# Editing a nanobody against a Vibrio DarT domain-containing protein

Target, a DarT domain-containing protein from Vibrio (possibly a single domain): MADRDYKSKKLIYHITSIHNLQSILTSGLQTRNQRKPMVDVANHEILNGRELHGLDKMVPFHFFADNPFDGRVQKDHPTETFVFIAVARNVAEQQGWKISAKHPLNGEFKLLDYAAGMDAIDWDLMNKREYTSPEGKSVCMAECLAPQTVPVSDFQRIYVKTPKDKETVESILRDVRVRCNVDVNEWMFAR

Starting nanobody, numbered sequentially rather than by an antibody scheme: QVQLVESGGGLVQPGGSLRLSCAASGSLDDLAIMGWYRQAPGKQRELVAHIIGLGSTNYADSVKGRFTISRDNAKNTVYLQMNSLKPEDTAVYYCNERLYPSSWYLYDIIGGGGSWGQGTQVTVSS

Predicted starting complex, target first:
């Protein structure tokens, strides 16, 4: 792959199901502890574990789309239609969002302040997108985490896979009387 | 999805030991969270132990000091060593493979908890 520069990009991304978009456009991207958990109690038990405590109070974003997490989610749910909600990184900086600089391979989950986190991310390794090593995959899963609900006013745009999906999202936007740009970009989604 | 097959269950007396194995059909993701869960009749499935990546482990309070989770990626297998077994350990034991910890945020919305095995029965009885 040619000259990637993920450090210089201006957006961060949240993948979600189109099924939940009306609720999100009405109430924002809420933290997990403000929502009623869905069905899978196993996921609830894992996330309330000591080393992962605190994630239920945050909304996760990733520094690029089509990373190992996004790919796995789409493969696991092939009949689900996904969208990305994008937020500008300067919003995250100004509001003091936290950063997890990589997936925790064998250690404690650590959250850094935004500036420290941006310095801690191994951007050169992220730019390589080398998924054959655990270290490369781990860096590509770095997160920017909002410590509160992300209101719709902070959404910079919504990305969808197909023009049909765009029509669906635009219909939802009209129903809830929200304006937000919707862009089609199939390359952000799994094939 | 990876297929998971549990084995090693059986009937054992209190104080006894069993070792459960969870064999994967393909290579396990180094970043996966591997876990053992159990479900007794009439109860909800509960976490027994999990291992994050290659090292960090967590155990339910009721099994700490008695059970050990381990992972052998060369064999694509996760183990649960169960010592000092008690009647309350009687349950069907399930192996689970799931994504990256923060991914549950989305899975709480759309469902699914990764890959599950079929379960293996452990019965602790005199």
């Amino acid at each position: 792959m040619a000259d990637r520069d993920y450090k210089s990009k201006k957006l961060i991304y949240h993948i979600t199901s189109i099924h939940n978009l009306q609720s999100i456009l009405t109430s924002g991207l809420q933290t997990r502890n403000q929502r009623k958990p869905m069905v899978d109690v196993a996921n609830h038990e894992i996330l309330n574990g000591r080393e992962l405590h605190g994630l239920d109070k945050m909304v996760p974003f990733h520094f690029f789309a089509d990373n190992p997490f996004d790919g796995r989610v789409q493969k696991d749910h092939p009949t689900e239609t996904f969208v990305f909600i994008a937020v500008a990184r300067n919003v995250a900086e100004q509001q003091g969002w936290k950063i997890s600089a990589k997936h925790p391979l064998n250690g404690e989950f650590k959250l850094l302040d935004y500036a420290a986190g941006m310095d801690a991310i191994d951007w050169d390794l992220m730019n390589k997108r080398e998924y054959t090593s655990p270290e490369g995959k781990s860096v590509c899963m770095a997160e920017c985490l909002a410590p509160q609900t992300v209101p719709v006013s902070d959404f910079q745009r919504i990305y969808v896979k197909t023009p049909k999906d765009k029509e669906t999202v635009e219909s939802i936007l009209r129903d809830v009387r929200v304006r937000c740009n919707v862009d089609v970009n199939e390359w952000m989604f799994a094939r | 999805q990876v297929q998971l097959v549990e084995s090693g269950g059986g009937l054992v007396q209190p104080g006894g030991s069993l070792r459960l194995s969870c064999a994967a059909s393909g290579s396990l993701d180094d970043l996966a969270i591997m876990g053992w869960y159990r479900q007794a009749p009439g109860k909800q499935r509960e976490l027994v132990a999990h291992i994050i990546g290659l090292g960090s482990t967590n155990y339910a309070d009721s099994v700490k000091g008695r059970f050990t989770i381990s992972r052998d990626n060369a064999k694509n297998t996760v183990y649960l060593q169960m010592n000092s077994l008690k009647p309350e350990d009687t349950a069907v034991y399930y192996c689970n493979e799931r994504l990256y910890p923060s991914s549950w945020y989305l899975y709480d919305i759309i469902g699914g908890g990764g890959s599950w095995g079929q379960g293996t029965q452990v019965t602790v009885s005199s």

All structures and binding effects here are computed, and only experiments could confirm them.

## Candidate 1

The binder's Arg98, in CDR3, hydrogen-bonds to target Asn43 and rests against Ile46, while its Gly113 has no steady contact. Are Arg98Glu and Gly113Ser together likely to hurt the interaction?

Prediction: Yes, they likely hurt it, so the starting design stays. No reliable bound structure emerges. Reversing the charge at 98 is a plausible cause, though the edits are not tested separately.

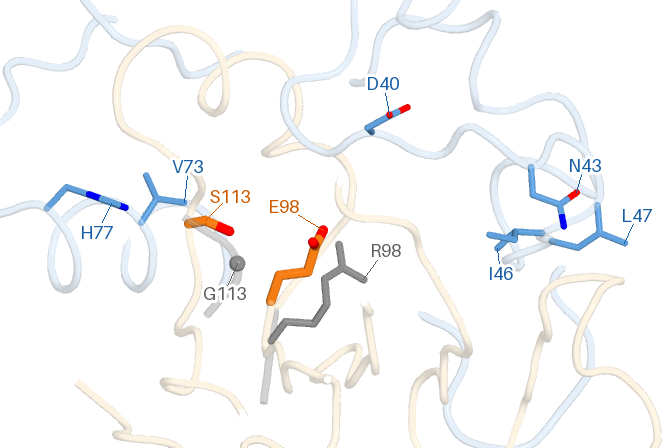
Arg98Glu and Gly113Ser, with old side chains gray, new ones orange, and target residues including Asp40, Asn43 and Ile46 blue. Throughout, dashed lines are the polar contacts of just the one model drawn; a bond that most other predictions lack is treated as absent in the text.

## Candidate 2

The binder's Asn58, in CDR2, grazes target Gly49 and Glu51, and its Leu99, in CDR3, lies against target Arg72. Is binding preserved, improved or reduced following Asn58Asp and Leu99Arg?

Prediction: Greatly reduced, and both edits are dropped. The binder cannot be placed with confidence. Each edit may bring like charges together, aspartate near target Glu51 and arginine near target Arg72.

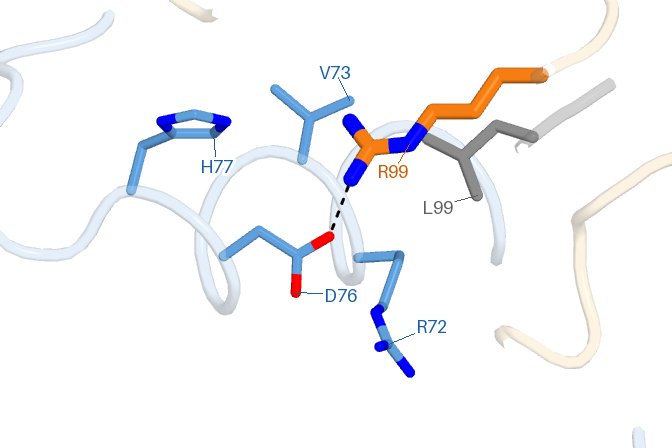
Leu99Arg with target Arg72, Val73, Asp76 and His77.

## Candidate 3

Tyr105, in CDR3, contacts target His14, Arg32, Arg35 and Pro60 and hydrogen-bonds to the Gln30 backbone. Should we expect Tyr105Trp to leave binding intact, or change it?

Prediction: Leave it about intact, and tyrosine stays. Tryptophan keeps most of these target contacts, trades Arg32 for Leu29 and adds a hydrogen bond from its backbone to Arg35. The site seems to accept either large aromatic ring.

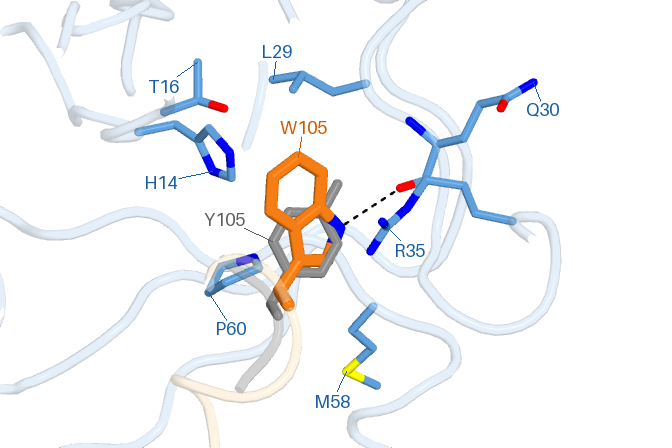
Tyr105Trp with target His14, Leu29, Gln30, Arg35 and Pro60.

## Candidate 4

In CDR3, Arg98 meets target Asn43 and Ile46, and Ile109 leans on target Asn20 and Arg35. Are Arg98Lys and Ile109Gly likely to hurt the interaction?

Prediction: Yes, they likely do, and neither is kept. The bound arrangement is uncertain. Lysine preserves the charge, so the cost may come from losing arginine's hydrogen-bonding geometry, from removing the side chain at 109, or both.

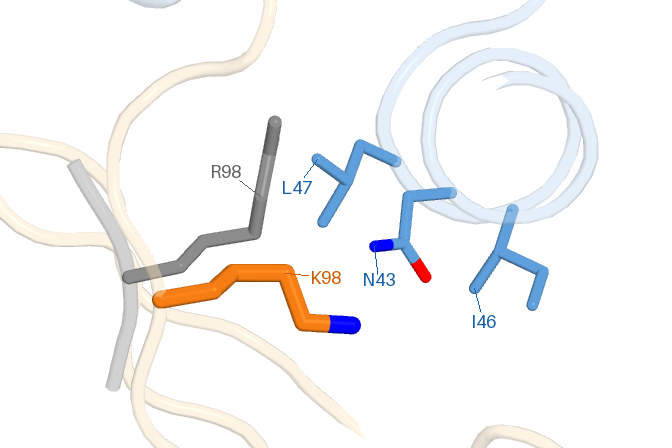
Arg98Lys with target Asn43, Ile46 and Leu47.

## Candidate 5

Ser56, in CDR2, brushes target Glu51, Asn106 and Gly107, while Gly113, in CDR3, has no steady partner. Is binding preserved, improved or reduced following Ser56Gly and Gly113Tyr?

Prediction: Roughly preserved, so the starting design remains the best design so far. Both new residues only skim the target, the tyrosine at Asp40 and Asn43. The binder shifts, its Trp104 gaining a hydrogen bond as its Arg98 loses one, so gains and losses may cancel.

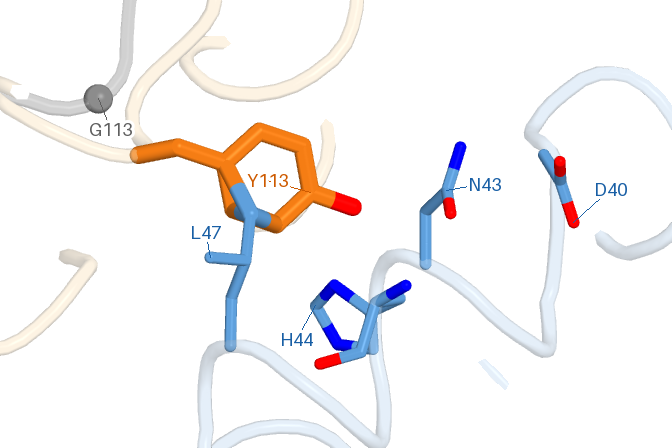
Gly113Tyr with target Asp40, Asn43, His44 and Leu47.

## Candidate 6

Asp30, in CDR1, touches target Pro134, and Tyr100, in CDR3, sits against target His103 and Met141. Should we expect Asp30Gly and Tyr100Glu to leave binding intact, or change it?

Prediction: Leave it essentially intact, and the edits are not adopted. Both new residues make only faint contact. The binder shifts, its Tyr105 gaining hydrogen bonds while its Ser102 loses one to target Glu143. This suggests that the ring at 100 is dispensable.

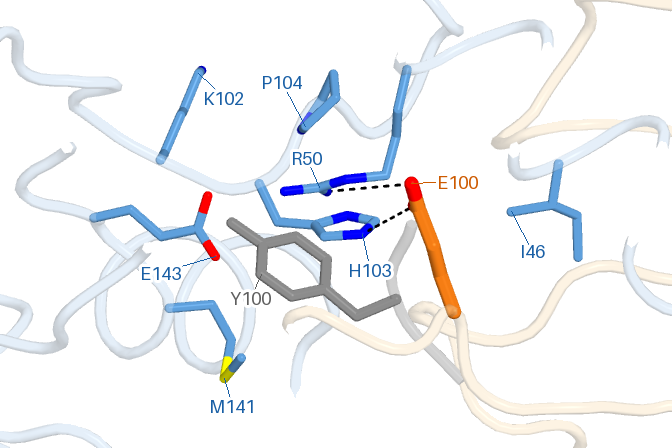
Tyr100Glu with target Arg50, His103, Met141 and Glu143.

## Candidate 7

Leu31, in CDR1, nestles among target His103, Leu105, Lys137 and Ser138. Is Leu31Pro likely to hurt the interaction?

Prediction: Yes, it likely hurts, and leucine stays. No dependable picture of the complex results. Proline is shorter and constrains the backbone, so it probably cannot fill this patch as leucine does.

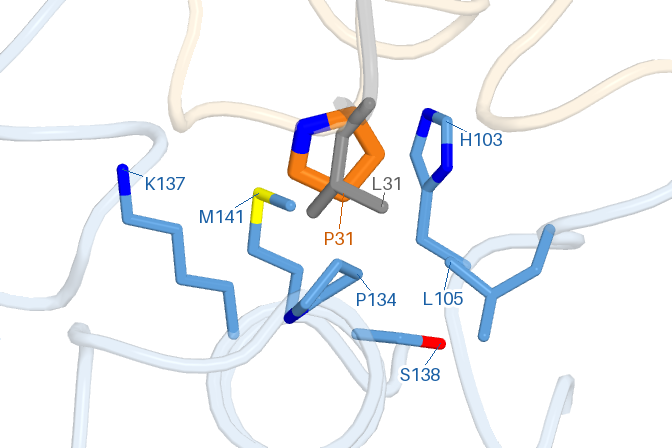
Leu31Pro with target His103, Leu105, Lys137 and Ser138.

## Candidate 8

Ile52, in CDR2, lies against target Glu51 and Leu52. Is binding preserved, improved or reduced following Ile52Phe?

Prediction: Improved, making this the best design so far. Phenylalanine contacts a different patch, the target loop of Leu105, Asn106 and Gly107. The binder's Leu54 and Ser56 also gain contacts with Asn106. A broad, flat ring probably covers this loop better than a branched side chain can.

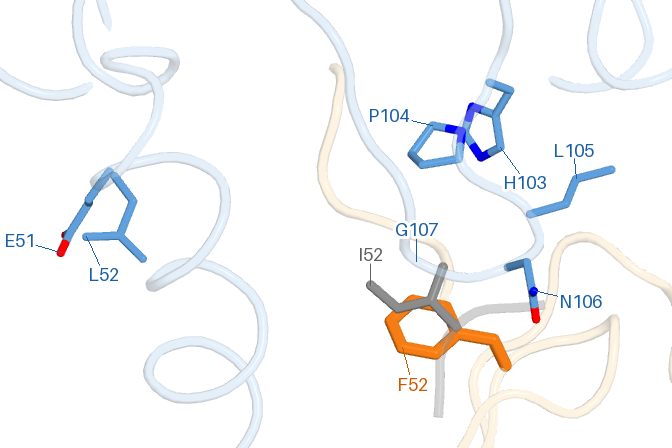
Ile52Phe with target Glu51, Leu52, Leu105, Asn106 and Gly107.

## Candidate 9

With Phe52 in place, the binder's Tyr100 rests on target Pro104, and its Ile109 has no steady contact. Should we expect Tyr100Ser and Ile109Leu to leave binding intact, or change it?

Prediction: Change it, much for the better, and both edits are carried forward. Ser100 makes only light contacts, while Leu109 reaches target Arg35. The binder shifts, bringing its Leu31 and Ile33 against target His103. Removing the bulky ring may let CDR1 settle closer, but neither edit can be credited alone.

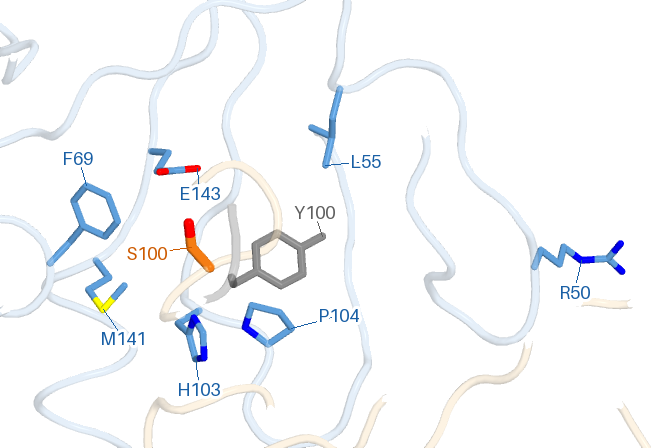
Tyr100Ser with target Phe69, His103, Pro104, Met141 and Glu143.

## Candidate 10

Gly111, in CDR3, makes glancing contact with target His77. Is Gly111Pro likely to hurt the interaction?

Prediction: No, it should actually help, and it joins the best design so far. Proline itself only grazes target His77 and Glu80, but the binder's neighbouring Ile110 gains contact with target Glu80 and Phe82. A stiffer backbone may hold that isoleucine in place.

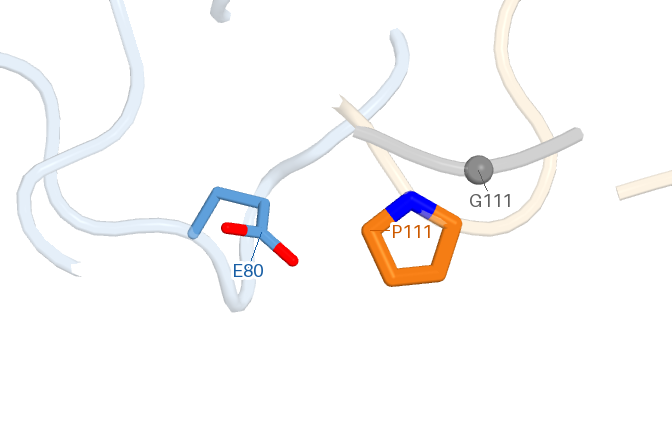
Gly111Pro with target Glu80.

## Candidate 11

The binder's Leu99 now contacts target Phe69 and Arg72, and its backbone hydrogen-bonds to His103. Asp108, also in CDR3, forms a salt bridge with target Arg32 and touches Val39. Is binding preserved, improved or reduced following Leu99Arg and Asp108Tyr?

Prediction: Sharply reduced, so neither is kept. Arg99 pairs with target Asp76 but sits close to the positive Arg72. Tyr108 hydrogen-bonds to target His14 and Thr16, giving up the salt bridge, and the binder shifts. Repulsion and the lost charge pair could both contribute.

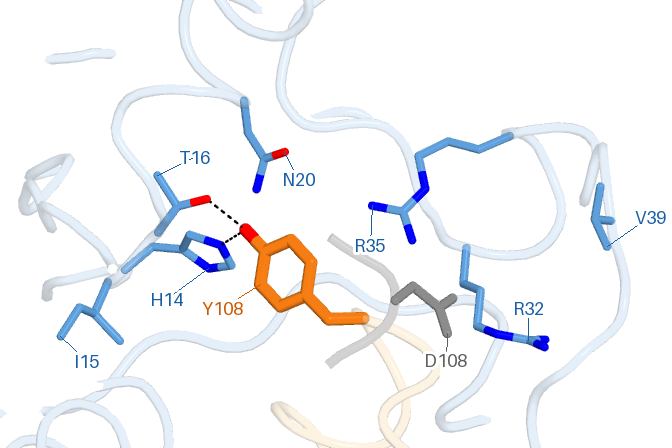
Asp108Tyr with target His14, Thr16, Arg32 and Val39.

## Candidate 12

The binder's Leu31 fits against target His103, Lys137, Ser138 and Met141, and its Ile110 against target His77, Glu80 and Phe82. Should we expect Leu31Ile and Ile110Phe to leave binding intact, or change it?

Prediction: Change it, much for the worse, and both are discarded. The new residues retain most local contacts, which therefore explain little. Elsewhere, the binder's His50, Asn58 and Lys64 lose hydrogen bonds to the target backbone, so the altered shapes may disturb the overall fit.

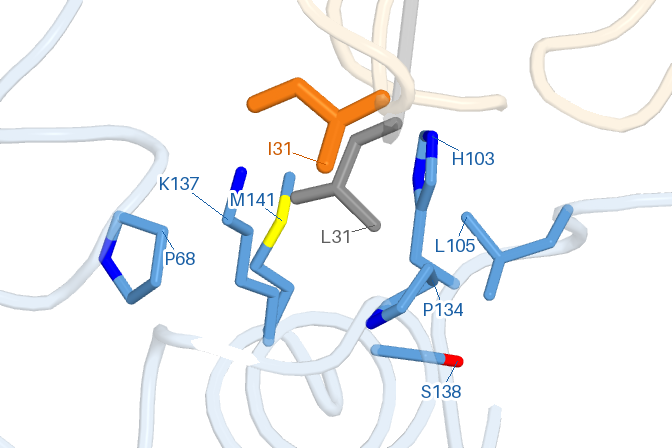
Leu31Ile with target His103, Leu105, Lys137, Ser138 and Met141.

## Candidate 13

Gly53, in CDR2, just reaches target Leu105. Is Gly53Asp likely to hurt the interaction?

Prediction: Yes, likely a great deal, and glycine stays. Aspartate presses against target Leu105, and the binder's framework Arg45 loses its backbone hydrogen bonds with target Asp40 and Ala42. A charge beside leucine is probably unfavorable, and the loop may also need glycine's flexibility.

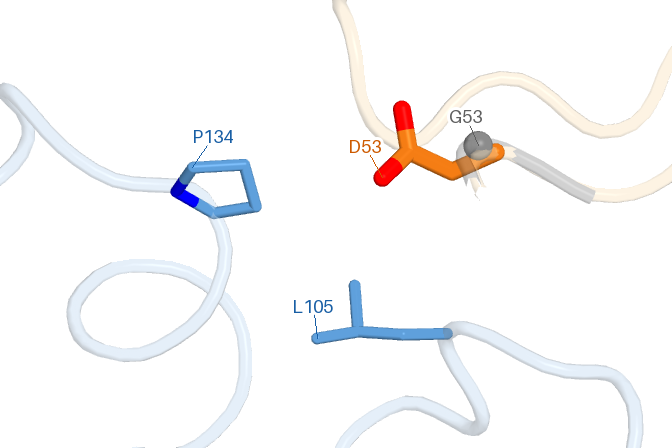
Gly53Asp with target Leu105 and Pro134.

## Candidate 14

The binder's Phe52 now covers target Pro104, Asn106 and Gly107. Is binding preserved, improved or reduced following Phe52Ile, which restores the starting residue?

Prediction: Greatly reduced, so phenylalanine stays. Isoleucine scarcely reaches the target loop. Together with candidate 8, this single edit supports the idea that the ring's size and flat face matter here.

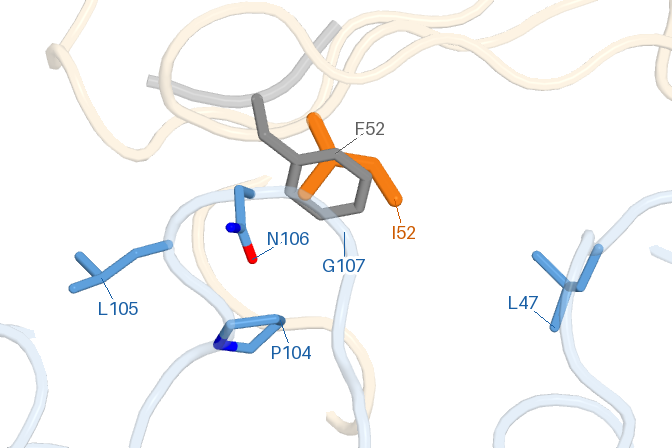
Phe52Ile with target Pro104, Leu105, Asn106 and Gly107.

## Candidate 15

Leu106, in CDR3, is tucked among target Ile15, Thr16, Phe69 and Val73. Should we expect Leu106Glu to leave binding intact, or change it?

Prediction: Change it, greatly for the worse, and leucine is retained. Glutamate loses these contacts and hydrogen-bonds to target His77, close to the negative Asp76. The largely nonpolar pocket probably cannot accommodate a charge, and repulsion may add to the cost.

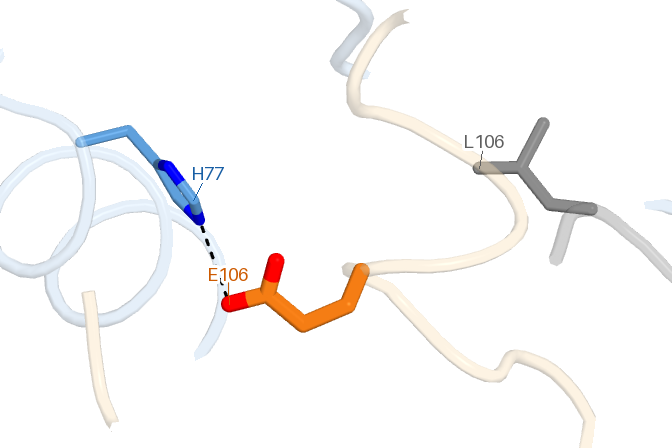
Leu106Glu with target His77, the old binder laid onto the new pose.

## Candidate 16

In CDR3, Ser100 lightly touches target Phe69, His103, Met141 and Glu143, and Tyr107 skims target Phe69 and Val73. Are Ser100Ala and Tyr107Trp likely to hurt the interaction?

Prediction: Yes, likely severely, and neither is adopted. Ala100 meets target Phe69 and Trp107 meets target Asp76, while the binder's His50 and Asn58 lose hydrogen bonds to the target backbone. Either the missing hydroxyl at 100 or the bulkier ring could be responsible.

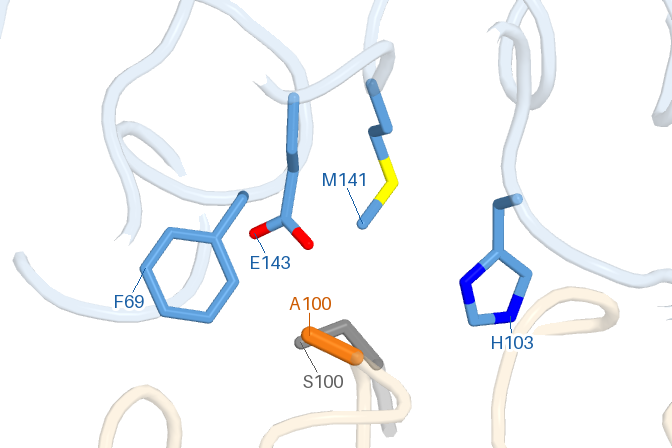
Ser100Ala with target Phe69, His103, Met141 and Glu143.

## Candidate 17

The binder's Asn58 now hydrogen-bonds to the backbone of target Ile46 and Gly49 and lies against target Ile46 and Leu47. Is binding preserved, improved or reduced following Asn58Phe?

Prediction: Strongly reduced, so asparagine stays. Phenylalanine only brushes target Gly49, and the binder's Lys64 loses its hydrogen bond there. This stretch of backbone appears to need a polar partner, which a phenyl ring cannot supply.

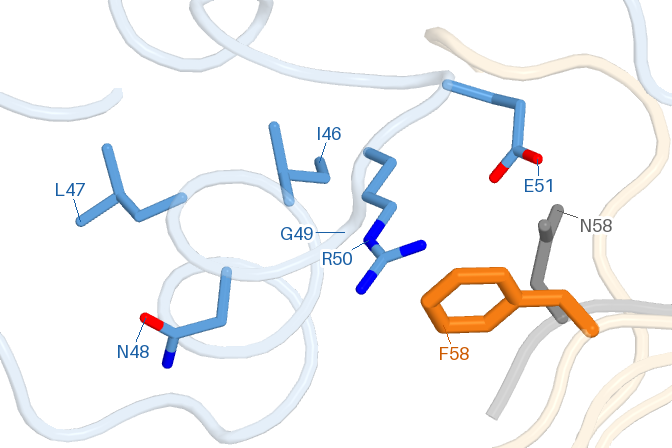
Asn58Phe with target Ile46, Leu47 and Gly49.

## The final design

The best design overall is candidate 10, which carries Ile52Phe, Tyr100Ser, Ile109Leu and Gly111Pro. It is predicted to bind far better than the start, with a confidently modelled interface.

Final sequence: QVQLVESGGGLVQPGGSLRLSCAASGSLDDLAIMGWYRQAPGKQRELVAHIFGLGSTNYADSVKGRFTISRDNAKNTVYLQMNSLKPEDTAVYYCNERLSPSSWYLYDLIPGGGSWGQGTQVTVSS

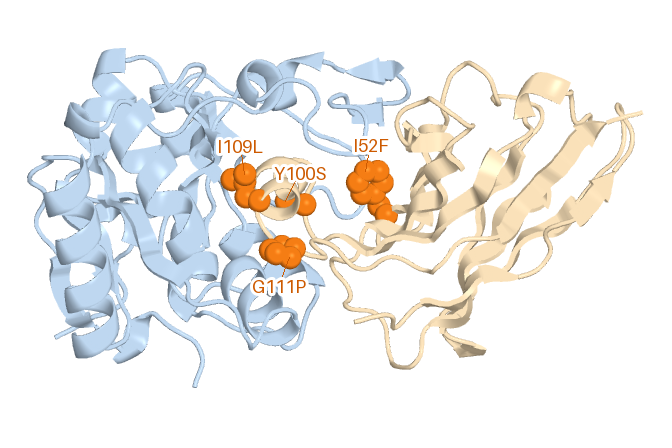
The whole final complex, with the target pale blue, the binder pale orange and side chains that differ from the start as orange spheres.

## What this target wants from a binder

The predictions favor a CDR3 that combines nonpolar contact with matched charges. The binder's Leu106 fills the pocket by target Phe69 and Val73, Leu99 lies against target Phe69 and Arg72, and position 105 takes tyrosine or, in the starting design, tryptophan. Its Glu97 and Asp108 pair with target Arg72 and Arg32. Ser100 and Leu109 are favored as a pair, and Pro111 seems to support Ile110 against target Phe82.

In CDR2, they favor an aromatic ring at 52 against the target loop from Pro104 to Gly107, glycine at 53, and a hydrogen-bonding asparagine at 58. In CDR1, leucine at 31 suits the patch around target His103. The framework also takes part, with Arg45 bonding to the backbone of target Asp40 and Ala42, though no edit tests it directly.

The predictions disfavor acidic residues at binder positions 53 and 106, proline at 31, isoleucine at 52 and phenylalanine at 58. Arginine at 99 and replacements for Arg98 also look unfavorable, though that evidence comes only from paired edits. Even conservative swaps can coincide with lost hydrogen bonds far away, so each edit is best judged across the whole modelled interface.